The binder covers two neighboring features of its target, a DUF5858 domain-containing protein from an unclassified Marseillevirus: the exposed edge of the N-terminal strand and one face of the C-terminal helix. Every structure and outcome here comes from computation, and no affinity has been measured.

Target sequence, possibly one domain of the protein: MFRVTQNIHFHLPDSDITIPFVFTKKEEVQEFCKFCDALFEDSEYVFEWEEESSGNVFSLNADVDTLVITVHNKTGLSVEWRLDVSRSVKRSFKGAKNNISKFLE

Starting design, a 64-residue minibinder: MPKVKLYPVKVRLSKDGKEIIEEYDEPYVDEEELSDEEIDRIFDEFDKENSKKVDKVAKKYRKQ

In silico complex, binder last:
């Protein structure tokens, strides 16, 4: 069984949030890695996946200088976070990609 | 507030060794004071040491 959990901790001005990204397919991890590359290169990219256990649909959107995270639940309710993309954020996601890619070999 | 605060390697395996858990923690960097090149140098040094830790975890995972 393949399972990766990425616990993403953001320190926002009004609150700290933790968003668990759960990948059960190597293809989802590969898409996450492409997203990290797009973020670093200021390319637009959308990665969307469904977490099978909850039915929640997650979206990561690299929109140049903005990272948009969306979670939609089964009832049609959604939450969206918009985060500024700095050089340090780009480097951190590139590091996350480099770390997790070692487990795809 | 420190101008740069980076967090150590946050990749581990679950107790049964079958799940991979990565903890991403947003770094603190005062980017008004540092160029992209300076930020890259800081991350290059941090990533070099962090990579050694992650390699050990990946080797353990592959051996199971």
């Amino acid at each position: 069984m393949f399972r990766v959990t990425q616990n993403i901790h953001f320190h926002l001005p009004d609150s700290d949030i933790t968003i668990p990204f759960v990948f059960t397919k190597k293809e989802e991890v590969q898409e996450f890695c492409k997203f990290c590359d797009a973020l670093f290169e200021d390319s637009e990219y959308v990665f969307e996946w469904e977490e099978e256990s909850s039915g929640n649909v997650f979206s990561l959107n690299a929109d140049v200088d903005t990272l948009v995270i969306t979670v939609h639940n089964k009832t049609g309710l959604s939450v969206e976070w918009r985060l500024d993309v700095s050089r340090s954020v780009k480097r951190s996601f590139k590091g996350a990609k480099n770390n997790i890619s070692k487990f795809l070999e | 507030m420190p101008k740069v605060k980076l967090y150590p390697v946050k990749v581990r395996l679950s107790k049964d060794g079958k799940e991979i858990i990565e903890e991403y923690d947003e770094p603190y960097v005062d980017e008004e004071e540092l160029s992209d090149e300076e930020i890259d140098r800081i991350f290059d040094e941090f990533d070099k040491e962090n990579s050694k830790k992650v390699d050990k975890v990946a080797k353990k995972y592959r051996k199971q």

The binder's second strand pairs with the target's strand, while its helix runs along the target's from Arg87 to Phe103. Each round tests one binder substitution against the reference, the best design so far.

## Round 1: glutamine in place of Glu23

Glu23, on the binder's second strand, hydrogen-bonds to the target's Asn7 and His9. Glutamine probably weakens predicted binding, and the starting design remains the reference. The binder repositions, leaving Gln23 without a lasting target contact. The shapes are similar, so the carboxylate may matter as a hydrogen-bond acceptor.

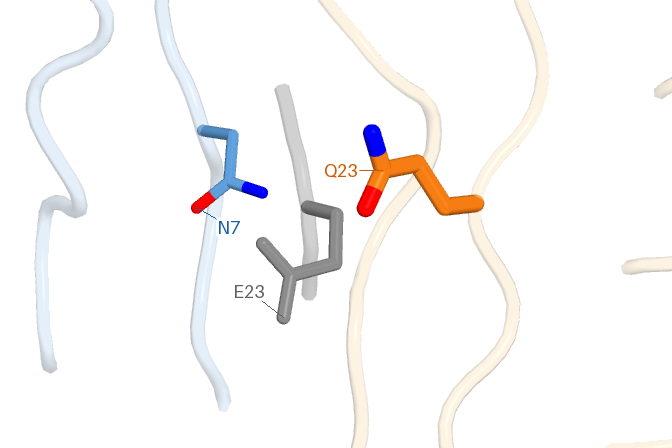
Glutamine in place of Glu23 near target Asn7, with the old binder overlaid on the new pose; the old side chain is gray, the new orange and target residues blue. The close-ups each come from a single predicted structure, whose polar contacts are dashed; the discussion ignores those that don't recur across predictions.

## Round 2: leucine in place of Ile20

Ile20 pairs its backbone with the target's Arg3 and Thr5 and rests against Val4 and Phe103. The variant is expected to be a weaker binder and is set aside. Leucine keeps the nonpolar contacts, but the binder moves and the Thr5 pairing disappears. Isoleucine's beta-branching, which favors strands, may help hold this segment in register.

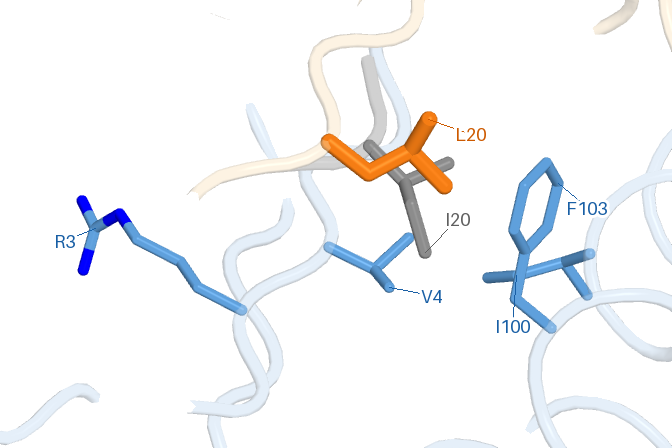
Leucine in place of Ile20, with target Arg3, Val4, Ile100 and Phe103.

## Round 3: proline in place of Arg62

Near the binder's C-terminus, Arg62 forms a salt bridge with the target's Glu105 and a hydrogen bond to the backbone of Lys102. Proline is predicted to impair binding and is dropped. Both interactions vanish and the binder settles differently. Proline lacks arginine's charge and reach, and may also distort the helix end.

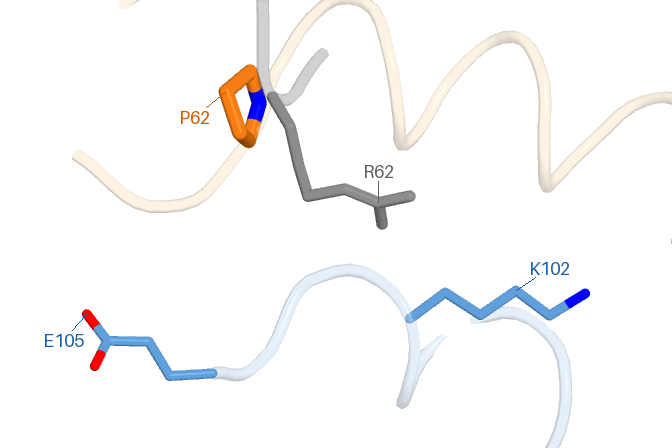
Proline in place of Arg62, with target Lys102 and Glu105.

## Round 4: glycine in place of Asp44

Asp44 joins Asp40 and Asp47 on the binder's helix in forming salt bridges with the target's Arg91. This substitution is predicted to be damaging, so the reference stands. Gly44 only grazes Arg91, the binder is displaced, and Asp40 loses a hydrogen bond to that arginine. Both the missing charge and glycine's tendency to loosen helices could contribute.

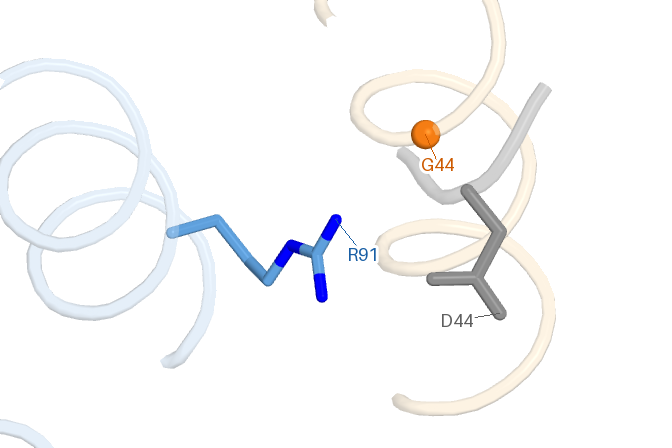
Glycine in place of Asp44, with target Arg91.

## Round 5: glutamine in place of Val54

Val54, on the binder's helix, lies against the target's Asn99. Glutamine is predicted to weaken binding and is not kept. It touches both Asn99 and Lys102, but in an altered binding arrangement. A longer polar side chain may fit poorly where the helices meet, despite the added contact.

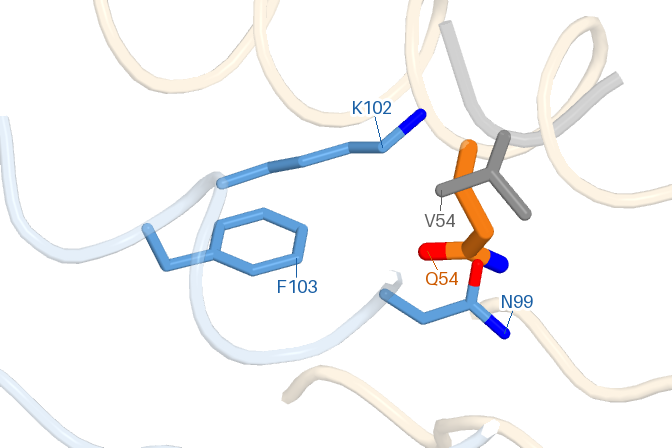
Glutamine in place of Val54, with target Asn99, Lys102 and Phe103.

## Round 6: serine in place of Phe43

Phe43 projects from the binder's helix onto the target's Ser88 and Arg91. With serine, the design is expected to be a much weaker binder, and the reference is unchanged. Ser43 reaches only Arg91, and the binder's Glu31 loses its hydrogen bonds to the target's Ser86 and Ser88. The ring seems to fill space between the helices and support the neighboring loop.

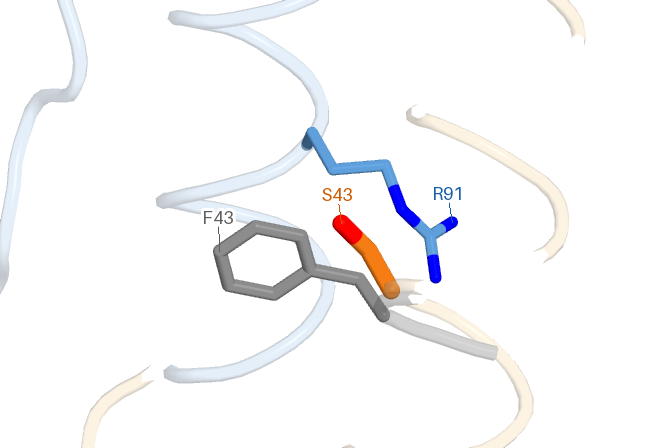
Serine in place of Phe43 near target Arg91, with the old binder overlaid on the new pose.

## Round 7: glutamine in place of Met1

The binder's Met1 has no persistent contact with the target. Glutamine is predicted to be advantageous, and this design becomes the reference. Gln1 makes no lasting contact either, so the interface does not explain the gain. The binder's Val11 loses touch with the target's Asn99, as in several earlier rounds, suggesting that this contact is dispensable.

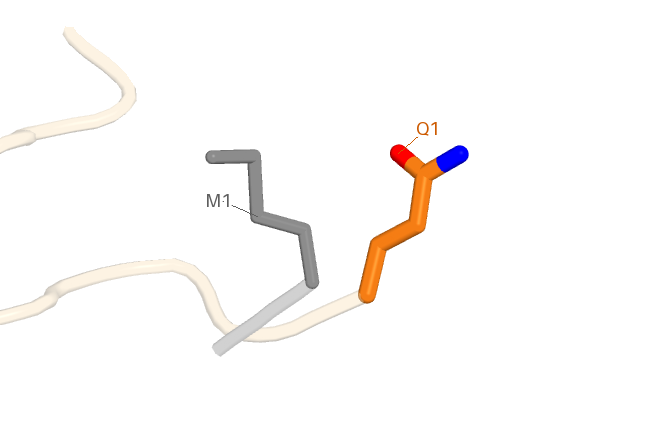
Glutamine in place of Met1, with no target residue close enough to draw.

## Round 8: glutamate in place of Asp25

Asp25, on the binder's paired strand, touches the target's His9 and hydrogen-bonds to His11. The longer acid is predicted to impair binding, leaving the Gln1 design as the reference. Glu25 disengages as the binder moves, and Ile20 loses the target's Arg3 and Val4. The extra methylene may unsettle strand pairing in this particular sequence.

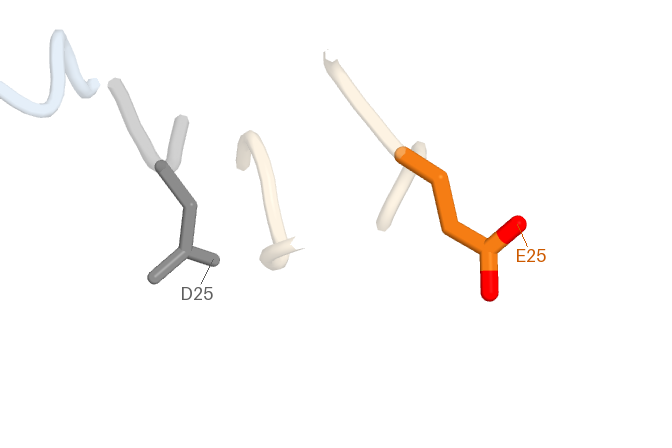
Glutamate in place of Asp25, with the old binder overlaid on the new pose and no target residue close enough to draw.

## Round 9: leucine in place of Glu26

Just past the binder's strand, Glu26 makes a backbone hydrogen bond with the target's His9 and lies against Phe10. Leucine is predicted to strengthen binding greatly and joins Gln1 in the new reference. Leu26 keeps those interactions and adds contact with the target's Ser92, which the binder's Phe43 now also touches. A nonpolar side chain likely suits this spot between strand and helix, where shielding a carboxylate from water would be costly.

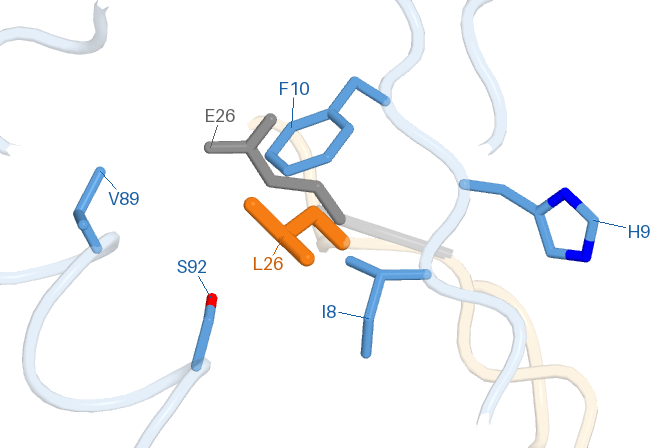
Leucine in place of Glu26, with target Ile8, His9, Phe10, Val89 and Ser92.

## Round 10: histidine in place of Leu26

The binder's Leu26 sits against the target's Phe10 and Ser92, its backbone paired with His9. Histidine is predicted to weaken binding, so leucine stays. His26 preserves these contacts and even hydrogen-bonds to Ser92. Together with the glutamate result, this suggests that nonpolar packing is worth more here than an added polar interaction.

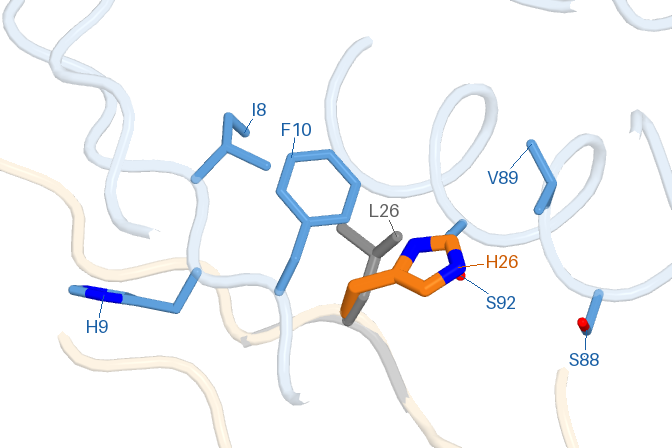
Histidine in place of Leu26, with target Ile8, His9, Phe10, Ser88, Val89 and Ser92.

## Round 11: histidine in place of Tyr24

The binder's Tyr24 pairs its backbone with the target's Asn7 and His9. Its side chain contacts Ile8, Ser92, Gly95 and Ala96 and hydrogen-bonds to the Ser92 backbone. Histidine is predicted to be severely damaging and is discarded. The binder changes position, His24 holds no contact, and the binder's Glu22 loses the target's Asn99. The smaller, more polar ring probably cannot bridge the target's strand and helix.

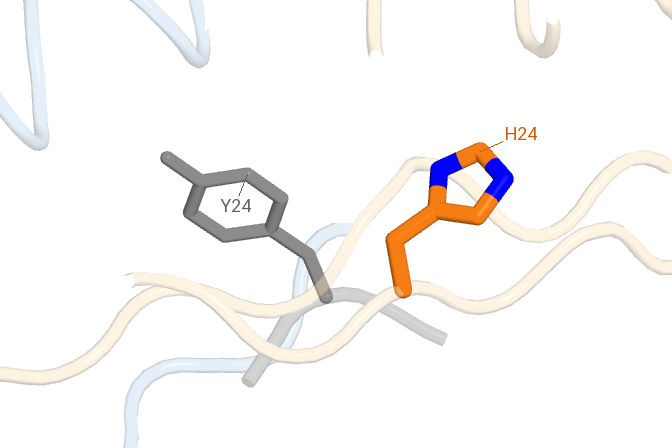
Histidine in place of Tyr24, with the old binder overlaid on the new pose and no target residue close enough to draw.

## Round 12: tyrosine in place of Asp25

The binder's Asp25 still touches the target's His9 and His11, hydrogen-bonding to the latter. Tyrosine is predicted to be tolerated, with no clear gain, and the reference keeps aspartate. Tyr25 contacts only His9; nearby, the binder's Leu26 gains the target's Phe93 while Tyr24 loses Ile8. The His11 hydrogen bond appears optional in this background.

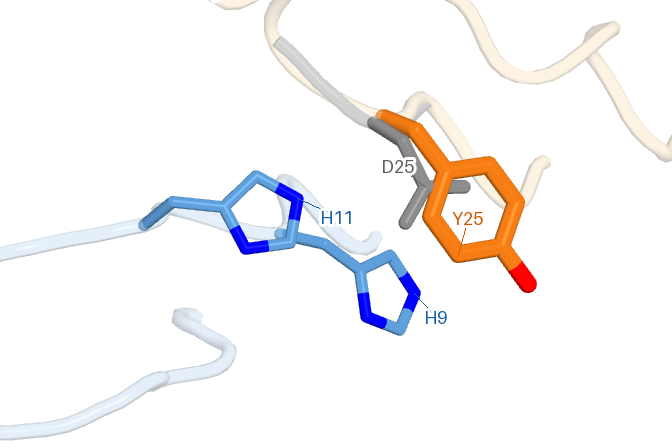
Tyrosine in place of Asp25, with target His9 and His11.

## Round 13: tyrosine in place of Phe43

In the reference, the binder's Phe43 covers the target's Ser88, Arg91 and Ser92. Predicted binding is essentially unchanged with tyrosine, and phenylalanine is retained. Tyr43 keeps the packing and adds hydrogen bonds to Ser92 and the Ser88 backbone, which may merely offset the cost of removing water from its hydroxyl. Given the serine result, the ring's bulk appears to be what counts.

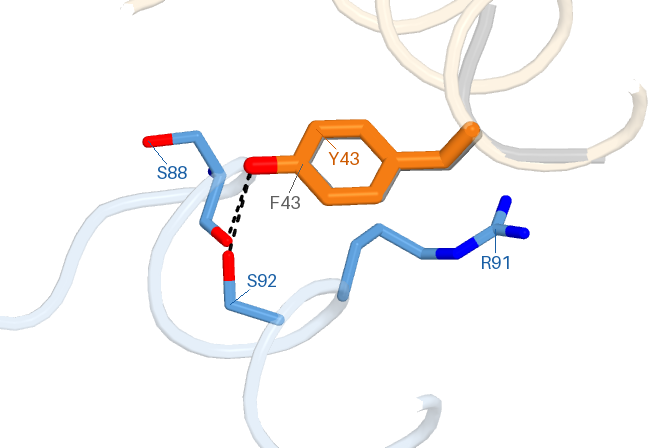
Tyrosine in place of Phe43, with target Ser88, Arg91 and Ser92.

## Round 14: serine in place of Tyr24

The binder's Tyr24 spans from the target's Ile8 to Ser92, Gly95 and Ala96. Serine is predicted to impair binding sharply and is not adopted. Ser24 loses even the backbone pairing, and in the rearranged complex the binder's Ile20 leaves the target's Arg3 and Val4. A hydroxyl without the ring evidently cannot span the gap.

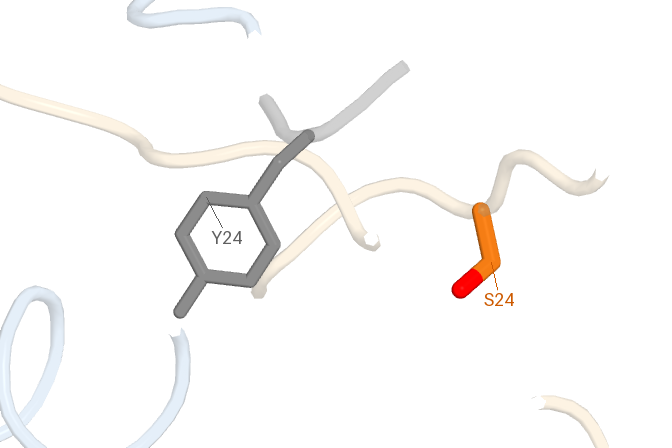
Serine in place of Tyr24, with the old binder overlaid on the new pose and no target residue close enough to draw.

## Round 15: lysine in place of Tyr24

This substitution again removes the binder ring that lies against the target's Ile8, Gly95 and Ala96. The result is expected to be a far weaker binder, and tyrosine remains. Lys24 finds no stable partner, the binder moves, and Ile20 again loses Arg3 and Val4. Lysine has length, but a flexible, charged chain is probably a poor match for this largely nonpolar patch.

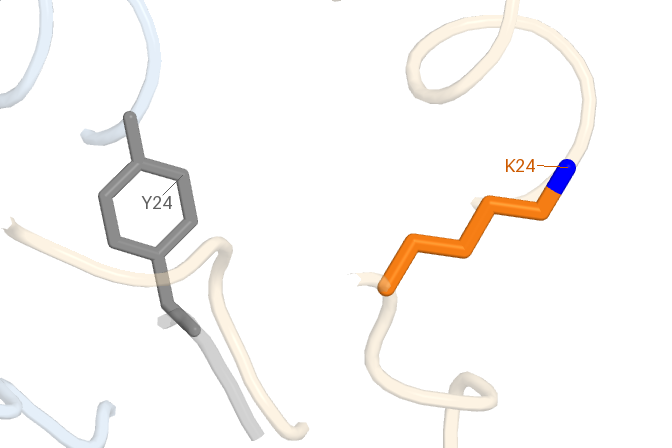
Lysine in place of Tyr24, with the old binder overlaid on the new pose and no target residue close enough to draw.

## Round 16: glutamate in place of Asp25

The substitution from round 8 is now made alongside Leu26, with the binder's Asp25 contacting the target's His9 and His11 as before. This time it is predicted to be tolerated, about level with the reference, which stands. Glu25 keeps both contacts and the His11 hydrogen bond, though the binder's Tyr24 loses the target's Ile8. The two backgrounds differ only at position 26, so leucine may anchor this segment enough to accommodate the longer acid.

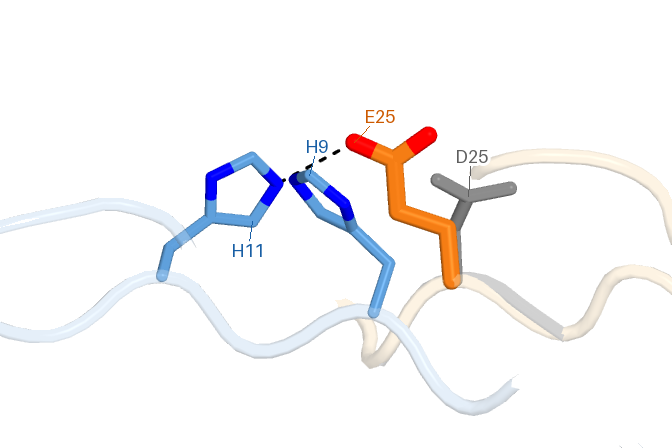
Glutamate in place of Asp25, with target His9 and His11.

## The final design and the target's preferences

The best design is the round 9 reference, with glutamine in place of Met1 and leucine in place of Glu26. Its interface is modelled with confidence, and it is expected to be a much stronger binder than the starting design.

Final sequence: QPKVKLYPVKVRLSKDGKEIIEEYDLPYVDEEELSDEEIDRIFDEFDKENSKKVDKVAKKYRKQ

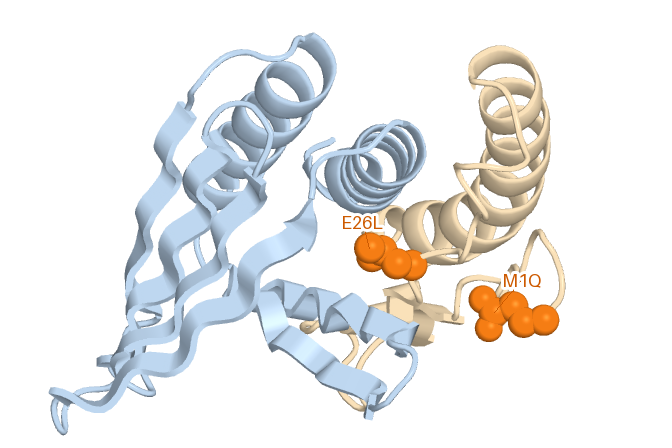
The whole final complex, with the target pale blue, the binder pale orange and the side chains that differ from the start as orange spheres.

The predictions favor a binder that pairs with the target's strand from Arg3 to His9 and fills the space between that strand and the helix. Tyr24 is central, with histidine, serine and lysine all far less favorable. Binder position 26 prefers nonpolar leucine against the target's Phe10 and Ser92, and position 43 needs a large ring, phenylalanine or tyrosine, over Ser88 and Arg91.

Around this core, the models favor keeping the binder's beta-branched Ile20, compact Val54 and, less certainly, Glu23. They also favor matching the target's charges, with binder aspartates around Arg91 and Arg62 opposite Glu105. Gln1 is preferred for reasons the contacts do not reveal, and position 25 accepts aspartate, glutamate or tyrosine once Leu26 is present. The predictions argue against shrinking the aromatic anchors, replacing the helix's salt-bridging residues with glycine or proline, and trading nonpolar packing for an extra hydrogen bond.